# Mutational analysis of a minibinder against a predicted flavin-nucleotide-binding protein

The target is a predicted flavin-nucleotide-binding protein, or possibly one domain of it.

Target sequence: MSDWTETKPFFETTAVAHLATLMRDGSPHSTPLWVGVDGERLVFFTEVDTLKDRNLRRDPRVAISVTGADNPYAMAFVRGEAVDRLEGDAALPYVDRISQVYEGRPYGMREGLAVWFIEPRKAWSRTYED

Starting binder sequence: MSREEVLEKLEALKKKKAEDPEAKKLIRRAIALVKNNPEQSEEKFEEVLKIVEKEEKEGDFKKMFEEVLKKLGPKAARSMLNLF

Predicted complex (target, then binder):
Amino acid sequence: MSDWTETKPFFETTAVAHLATLMRDGSPHSTPLWVGVDGERLVFFTEVDTLKDRNLRRDPRVAISVTGADNPYAMAFVRGEAVDRLEGDAALPYVDRISQVYEGRPYGMREGLAVWFIEPRKAWSRTYED
Amino acid sequence: MSREEVLEKLEALKKKKAEDPEAKKLIRRAIALVKNNPEQSEEKFEEVLKIVEKEEKEGDFKKMFEEVLKKLGPKAARSMLNLF
Repeated sequence: MSDWTETKPFFETTAVAHLATLMRDGSPHSTPLWVGVDGERLVFFTEVDTLKDRNLRRDPRVAISVTGADNPYAMAFVRGEAVDRLEGDAALPYVDRISQVYEGRPYGMREGLAVWFIEPRKAWSRTYED
Repeated sequence: MSREEVLEKLEALKKKKAEDPEAKKLIRRAIALVKNNPEQSEEKFEEVLKIVEKEEKEGDFKKMFEEVLKKLGPKAARSMLNLF
């Protein structure tokens, strides 16, 4: 069973994830966000031209980590690469799918959004609990 | 009722400010904030409406967004995480 197969469910919850991207000078930047899964890829949305959007257009390298909403020792991380981006109406189904998971409703913003798709290269997860 | 009044006001304001990209962006975020948080009380949305009307007169759309977010509380902020 691949590390991604076991790790994927950690990103299909209401837990807030933390995305790391690279600044122009190579320094790290980290920000909390909602994340989802589309097939074998992680997916997230942001407003067009946010710092994370600009960073990924320049350098596709990412890391994403998450801890369980009810168990901080249920943890996962992914290192990977941004491989695709959608804007406008094409982005909205993915935005709404993510919003459905976190809030049970479509997302209120209908314009100015971009969706990024992340190919996992290394994935790891562990739950310390009984 | 009051939530719908807030949305009508904000949509009209976004249209009025269509040629001001920064104002439009901040108004769009305020609309999203109100839409993403429908479970607030009528009284809360009445207060939000007053904030919108006040800051519209003053032309301070950054303050408008910040005060609406503050009024709706920290749970409302979680729906905005991806926009920052």

All structures here are computed models, and every effect on binding is a prediction, not a measurement.

Step 1. There is reason to expect that the binder mutations R28K and M80F together weaken binding. In helix 2, R28 forms a salt bridge with target E47 and packs against target M109 and E111; lysine keeps only the bridge. M80, in helix 5, grazes target Y107, whereas F80 has no stable partner. Binder K14 also loses its salt bridge to target E111. Reduced packing may explain the decline, but the mutations are not separated.

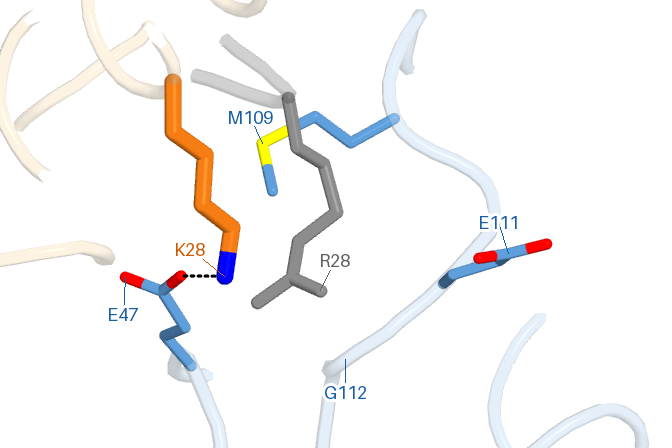
R28K beside target E47, M109 and E111, with the old side chain gray, the new one orange and target residues blue. Each close-up shows one of several predicted models, with close polar atoms joined by dashes; some don't hold up in repeat predictions, and the text doesn't count them.

Step 2. The predicted consequence of N36A is greatly weakened binding. Binder N36, in helix 2, packs against target Y107 and hydrogen-bonds with R105 and the G108 backbone in the same loop. Alanine only brushes target E103 and R105, and the salt bridges from binder E39 and R78 to this region disappear. The amide side chain probably anchors the helix to the loop, which a methyl group cannot do.

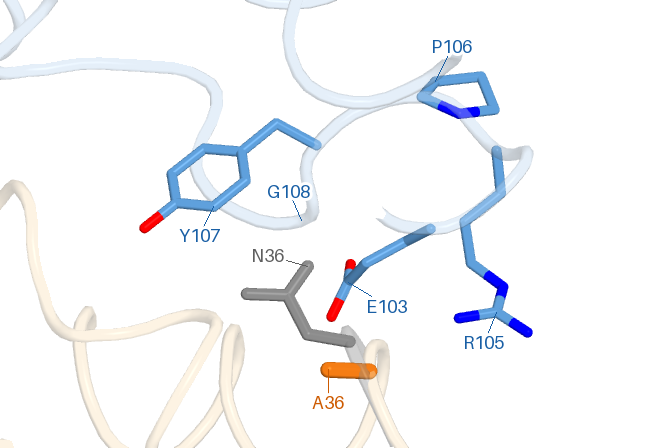
N36A with target R105, Y107 and G108.

Step 3. The binder bearing S79A and M80S is modeled to engage the target less tightly than the current lead, still the starting design. In helix 5, A79 retains serine's packing on target W34 and its backbone hydrogen bond to target Y107. S80, like methionine, hardly reaches Y107. Binder R78 and L81 even gain contacts, so the interface does not explain the decline.

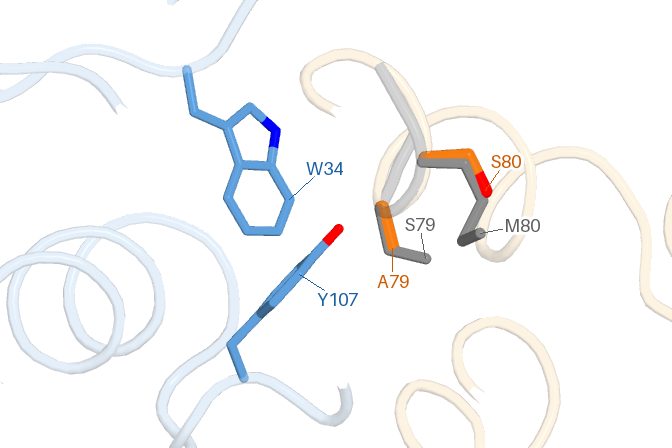
S79A and M80S with target W34 and Y107.

Step 4. Predicted binding under K25R and S79A is impaired. K25, in helix 2, only packs against target E47; arginine adds a salt bridge to it and a hydrogen bond to the target V48 backbone. A79 again keeps serine's contacts. S79A is common to this decline and the previous one, which casts suspicion on it without isolating it.

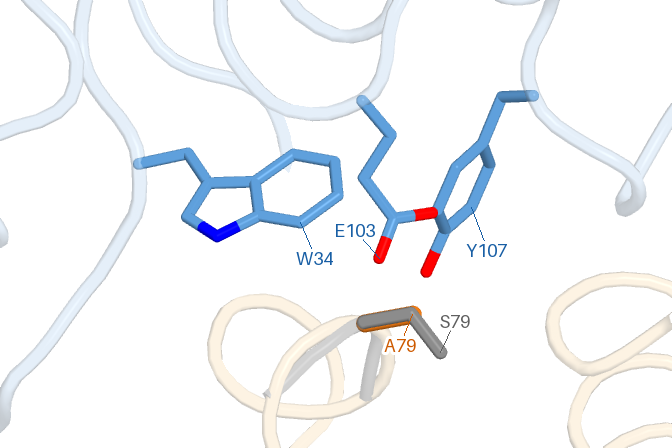
S79A with target W34, E103 and Y107.

Step 5. There is reason to expect that K25E and K35H together make binding weaker. In helix 2, H35 rests on target G108 as lysine does, while E25 puts a negative charge beside target E47. Binder R78 also loses its salt bridge to target E103. Repulsion between the carboxylates is a plausible cause, although histidine may contribute.

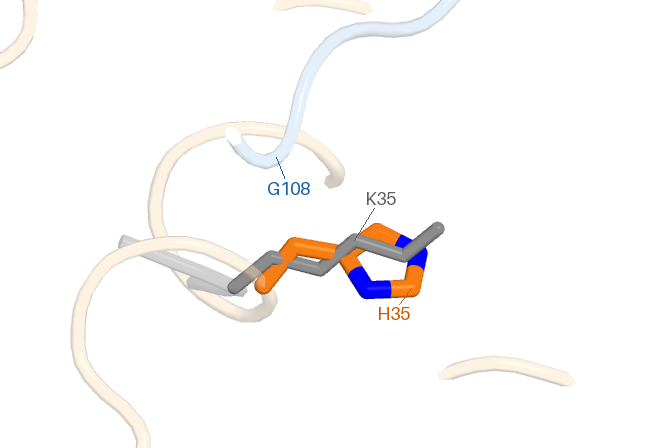
K35H with target G108.

Step 6. The computed consequence of K25R and R28L is strengthened binding. R25 adds a salt bridge to the packing on target E47. L28 gives up arginine's bridge to E47 and its contact with target M109, but still packs against target E111. Binder K24 gains a salt bridge to E111, and binder R29 now packs on M109. Neighboring basic residues appear to cover the target's acids, making a charge at position 28 dispensable. The gain belongs to the pair, and this design becomes the current lead.

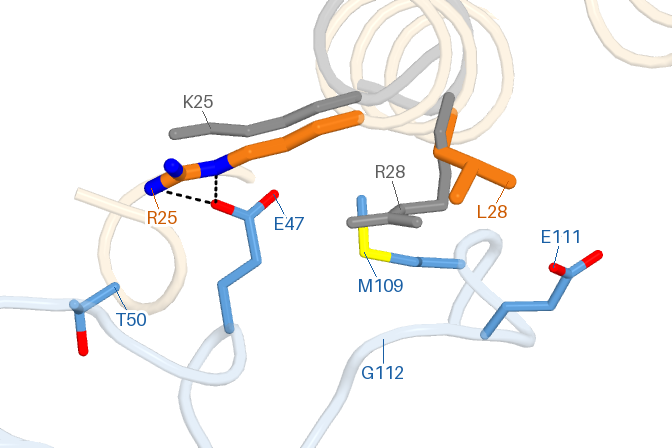
R28L and K25R with target E47, M109 and E111.

Step 7. The binder bearing R25F and L81E is predicted to engage the target far less tightly than the current lead. No reliable bound arrangement emerges, so new contacts cannot be described. Phenylalanine cannot reproduce the R25 salt bridge to target E47. Glutamate introduces a charge where L81, in helix 5, packs against nonpolar target V16, P32 and L33. Either change could be responsible.

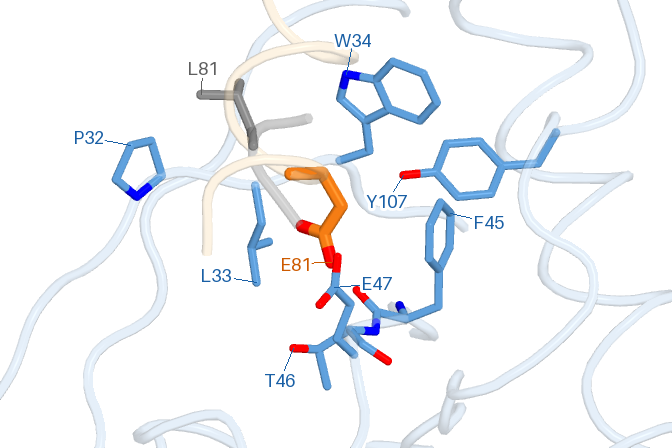
L81E with target P32, L33 and W34.

Step 8. Modeled binding under N36Q is improved. Glutamine keeps asparagine's packing on target Y107 and its hydrogen bond to the target G108 backbone, and exchanges the hydrogen bond with target R105 for packing. It also forms new hydrogen bonds to target S99 and E103. The extra methylene probably lets the amide reach these helical residues without leaving the loop. N36Q joins K25R and R28L in the current lead.

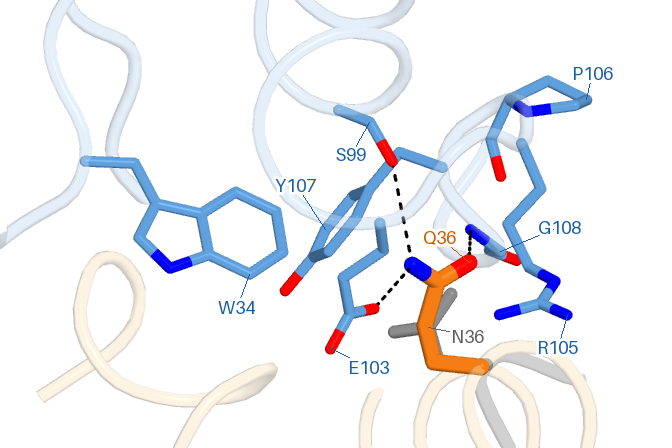
N36Q with target S99, E103, R105, Y107 and G108.

Step 9. There is reason to expect that F84E leaves binding about the same. The binder's C-terminal residue hydrogen-bonds to target K52 through its backbone, before and after the mutation. That bond needs no particular side chain, which may explain the tolerance. The current lead keeps F84.

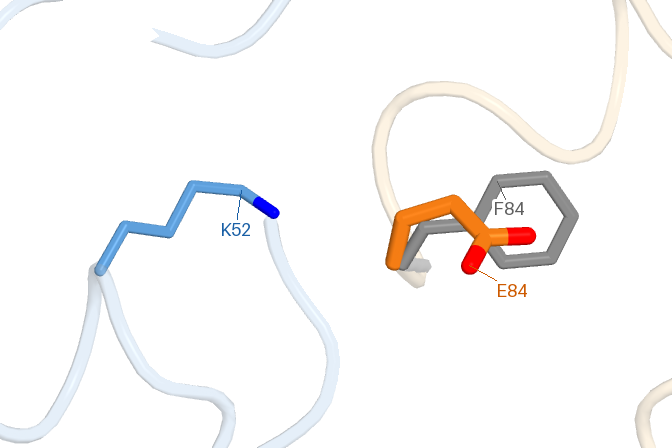
F84E with target K52.

Step 10. The expected consequence of A32V and Q36A is greatly weakened binding. In helix 2, V32 adds target Y107 to alanine's packing on target G108 and M109. A36, however, loses glutamine's hydrogen bonds and packing, and only skims target E103 and R105. The resemblance to step 2 points to position 36, while the effect of valine alone remains unknown.

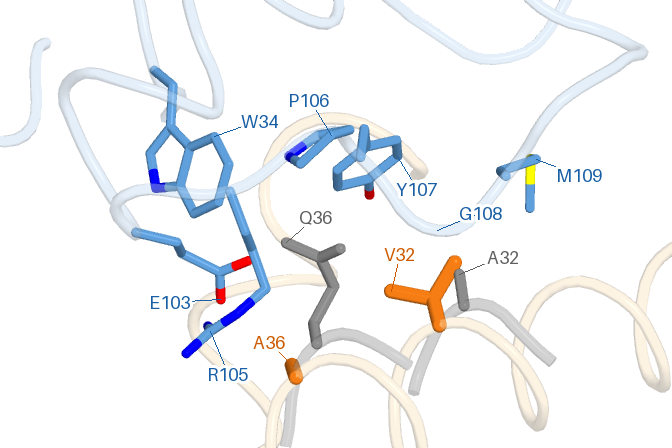
Q36A and A32V with target E103, R105, Y107, G108 and M109.

Step 11. The binder bearing S2M and R78Q is computed to engage the target about as tightly as the current lead. Position 2, in helix 1, has no lasting target contact as either residue. In helix 5, R78 now makes only marginal contact with target W34 and E103, and Q78 is similarly marginal at target V16 and W34. Little seems to be at stake at either site, and neither mutation is kept.

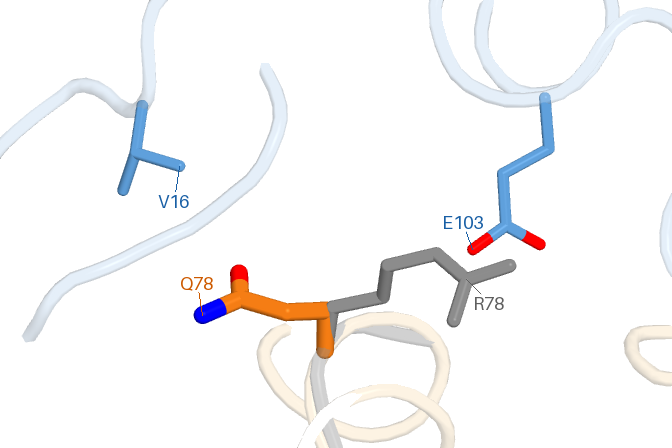
R78Q with target V16 and E103.

Step 12. Predicted binding under L81Q is severely impaired. Leucine packs against target V16, P32 and L33, whereas glutamine only grazes V16, P32 and W34. Binder S79 also loses its packing on target W34, and binder Q36 its hydrogen bond to target S99. A polar amide appears ill suited to this hydrophobic patch, suggesting that L81E contributed to the outcome of step 7.

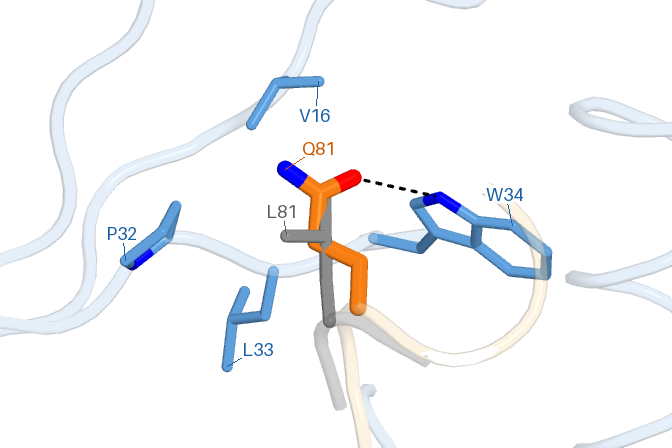
L81Q with target V16, P32, L33 and W34.

Step 13. There is reason to expect that E22K and R78Q together weaken binding. Position 22, in helix 2, has no consistent target partner before or after the charge reversal, and Q78 remains peripheral at target W34. Binder L83 loses its packing on target Y107, but that also happens without penalty in step 9. The contacts offer no clear explanation.

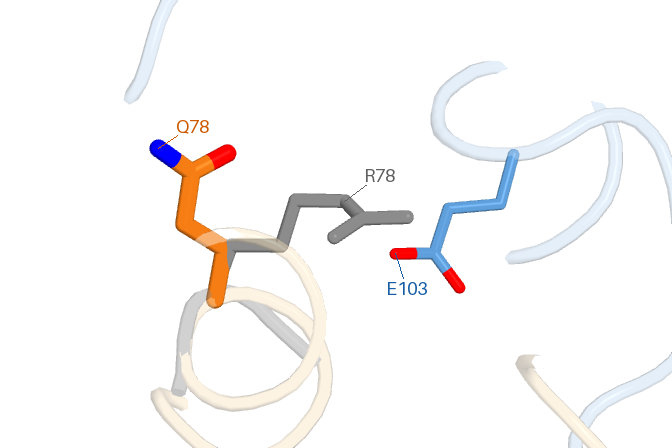
R78Q with target E103.

Step 14. The modeled consequence of R78Q and F84E is preserved binding. Q78, like arginine, only brushes target W34 and E103, and E84 retains the backbone hydrogen bond to target K52. Binder E39 regains a salt bridge to target R105, with no evident net benefit. The current lead is unchanged.

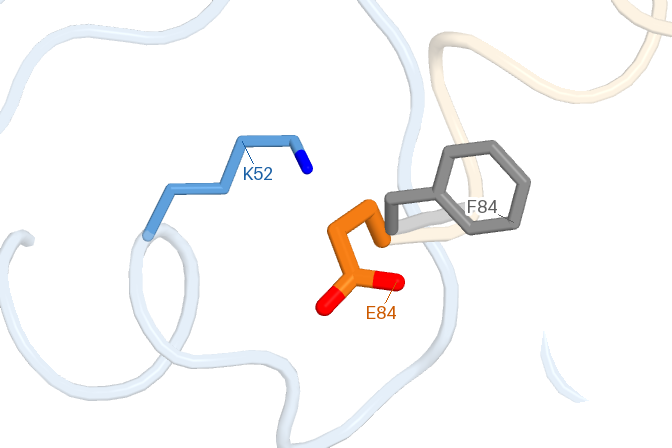
F84E with target K52.

Step 15. The binder bearing R78Q alone is expected to engage the target about as tightly as the current lead. A backbone hydrogen bond to target W34 replaces arginine's slight contacts with target W34 and E103. The mutation is not kept. Its neutrality suggests that the decline in step 13 comes from E22K, alone or in combination.

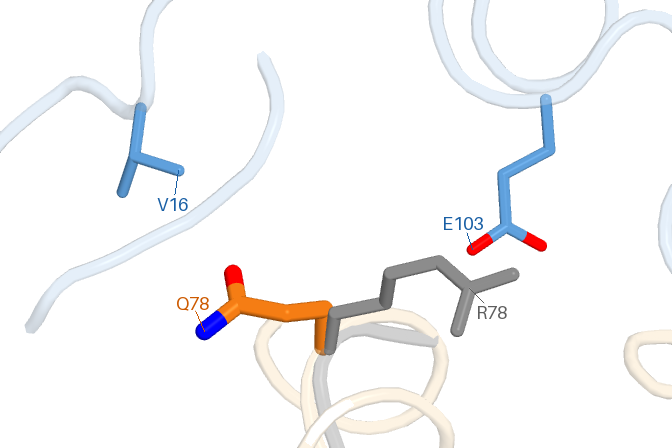
R78Q with target V16 and E103.

Step 16. Computed binding under F84Y is preserved. Tyrosine makes the same backbone hydrogen bond to target K52 as phenylalanine, and its hydroxyl finds no partner. As with glutamate, the main chain appears to be what matters. F84 stays.

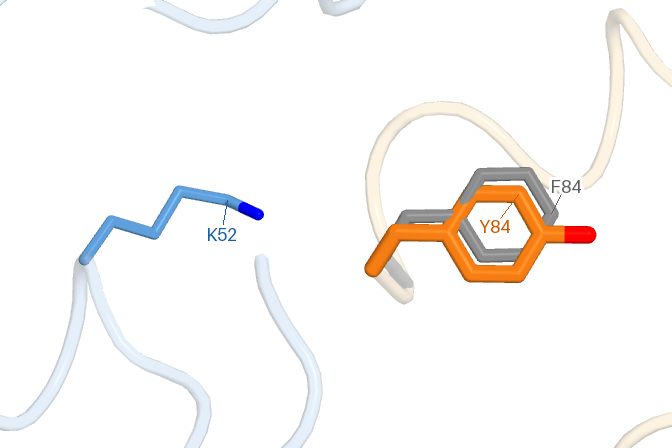
F84Y with target K52.

Step 17. There is reason to expect that L81V makes binding neither stronger nor weaker. Valine keeps leucine's packing on target P32 and L33 and exchanges target V16 for W34. Binder S79 trades its W34 packing for a hydrogen bond to target E103, and binder N82 loses its backbone hydrogen bond to target K52. Set against glutamine, valine suggests that nonpolar character matters more here than length. The current lead retains leucine.

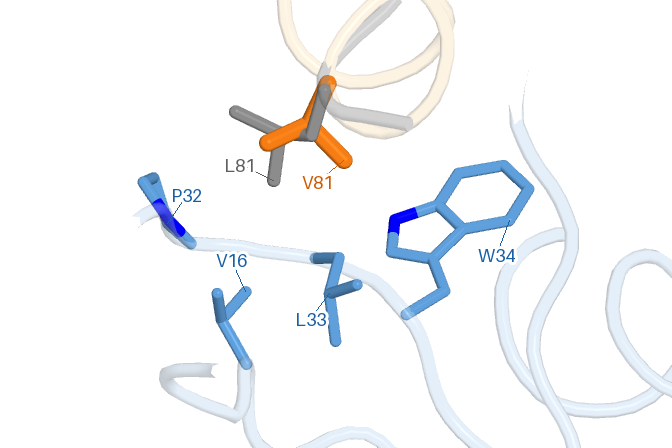
L81V with target V16, P32, L33 and W34.

Step 18. The predicted consequence of L83W is greatly weakened binding. L83, in helix 5, packs against target E47, Y107 and M109. Tryptophan keeps the E47 and M109 contacts but hydrogen-bonds to Y107 instead of packing on it. Binder N82 loses its bond to target K52, although step 17 tolerates that loss. The indole may be too bulky for this site; the contacts alone do not account for so large a decline.

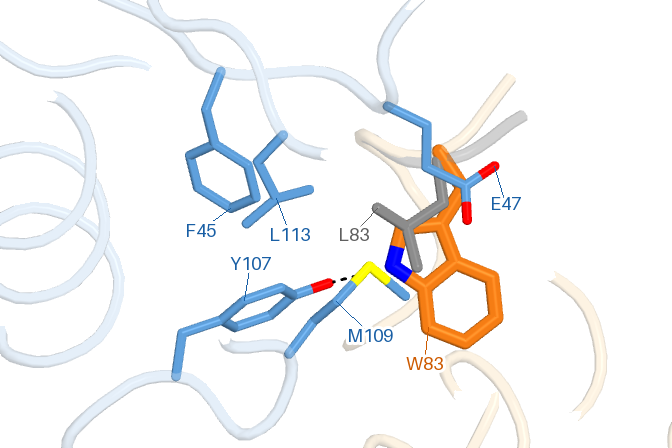
L83W with target F45, E47, Y107 and M109.

The best design overall is that of step 8, carrying K25R, R28L and N36Q. It is predicted to bind far better than the starting design, and its interface is modeled with confidence.

Final binder sequence: MSREEVLEKLEALKKKKAEDPEAKRLILRAIALVKQNPEQSEEKFEEVLKIVEKEEKEGDFKKMFEEVLKKLGPKAARSMLNLF

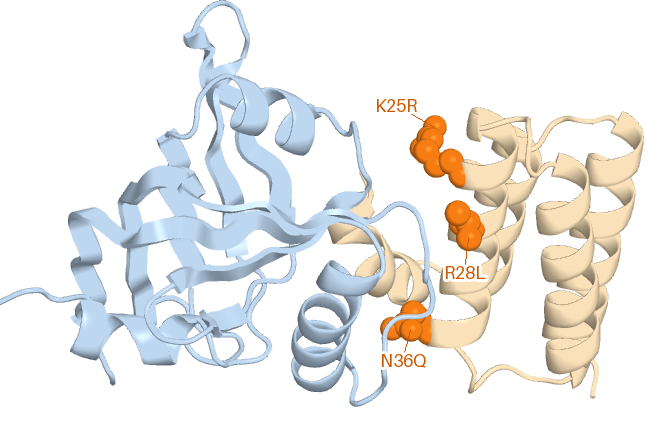
The final complex, with the target pale blue, the binder pale orange and side chains that differ from the start as orange spheres.

The predictions favor a binder that holds this target through helices 2 and 5. In helix 2, they favor an amide at position 36, preferably glutamine, which links target S99 and E103 to the loop from R105 to G108. They also favor basic residues around the target's acids, with binder R25 and R29 at E47 and binder K14 and K24 at E111. Binder L28 and A32 supply nonpolar packing on target M109, although the benefit of L28 is seen only together with R25.

In helix 5, the predictions favor leucine or valine at position 81, against target P32 and L33, and leucine over tryptophan at position 83. Binder N82 is never varied, but its packing on target L33, W34 and F45 and its hydrogen bonds to the target backbone argue for keeping it. Positions 78 and 84 tolerate the substitutions tried.

The changes most clearly disfavored are alanine at position 36, a polar residue at 81 and tryptophan at 83. Evidence from paired mutations also counts, less firmly, against an acid at position 25, alanine at 79 and lysine at 22.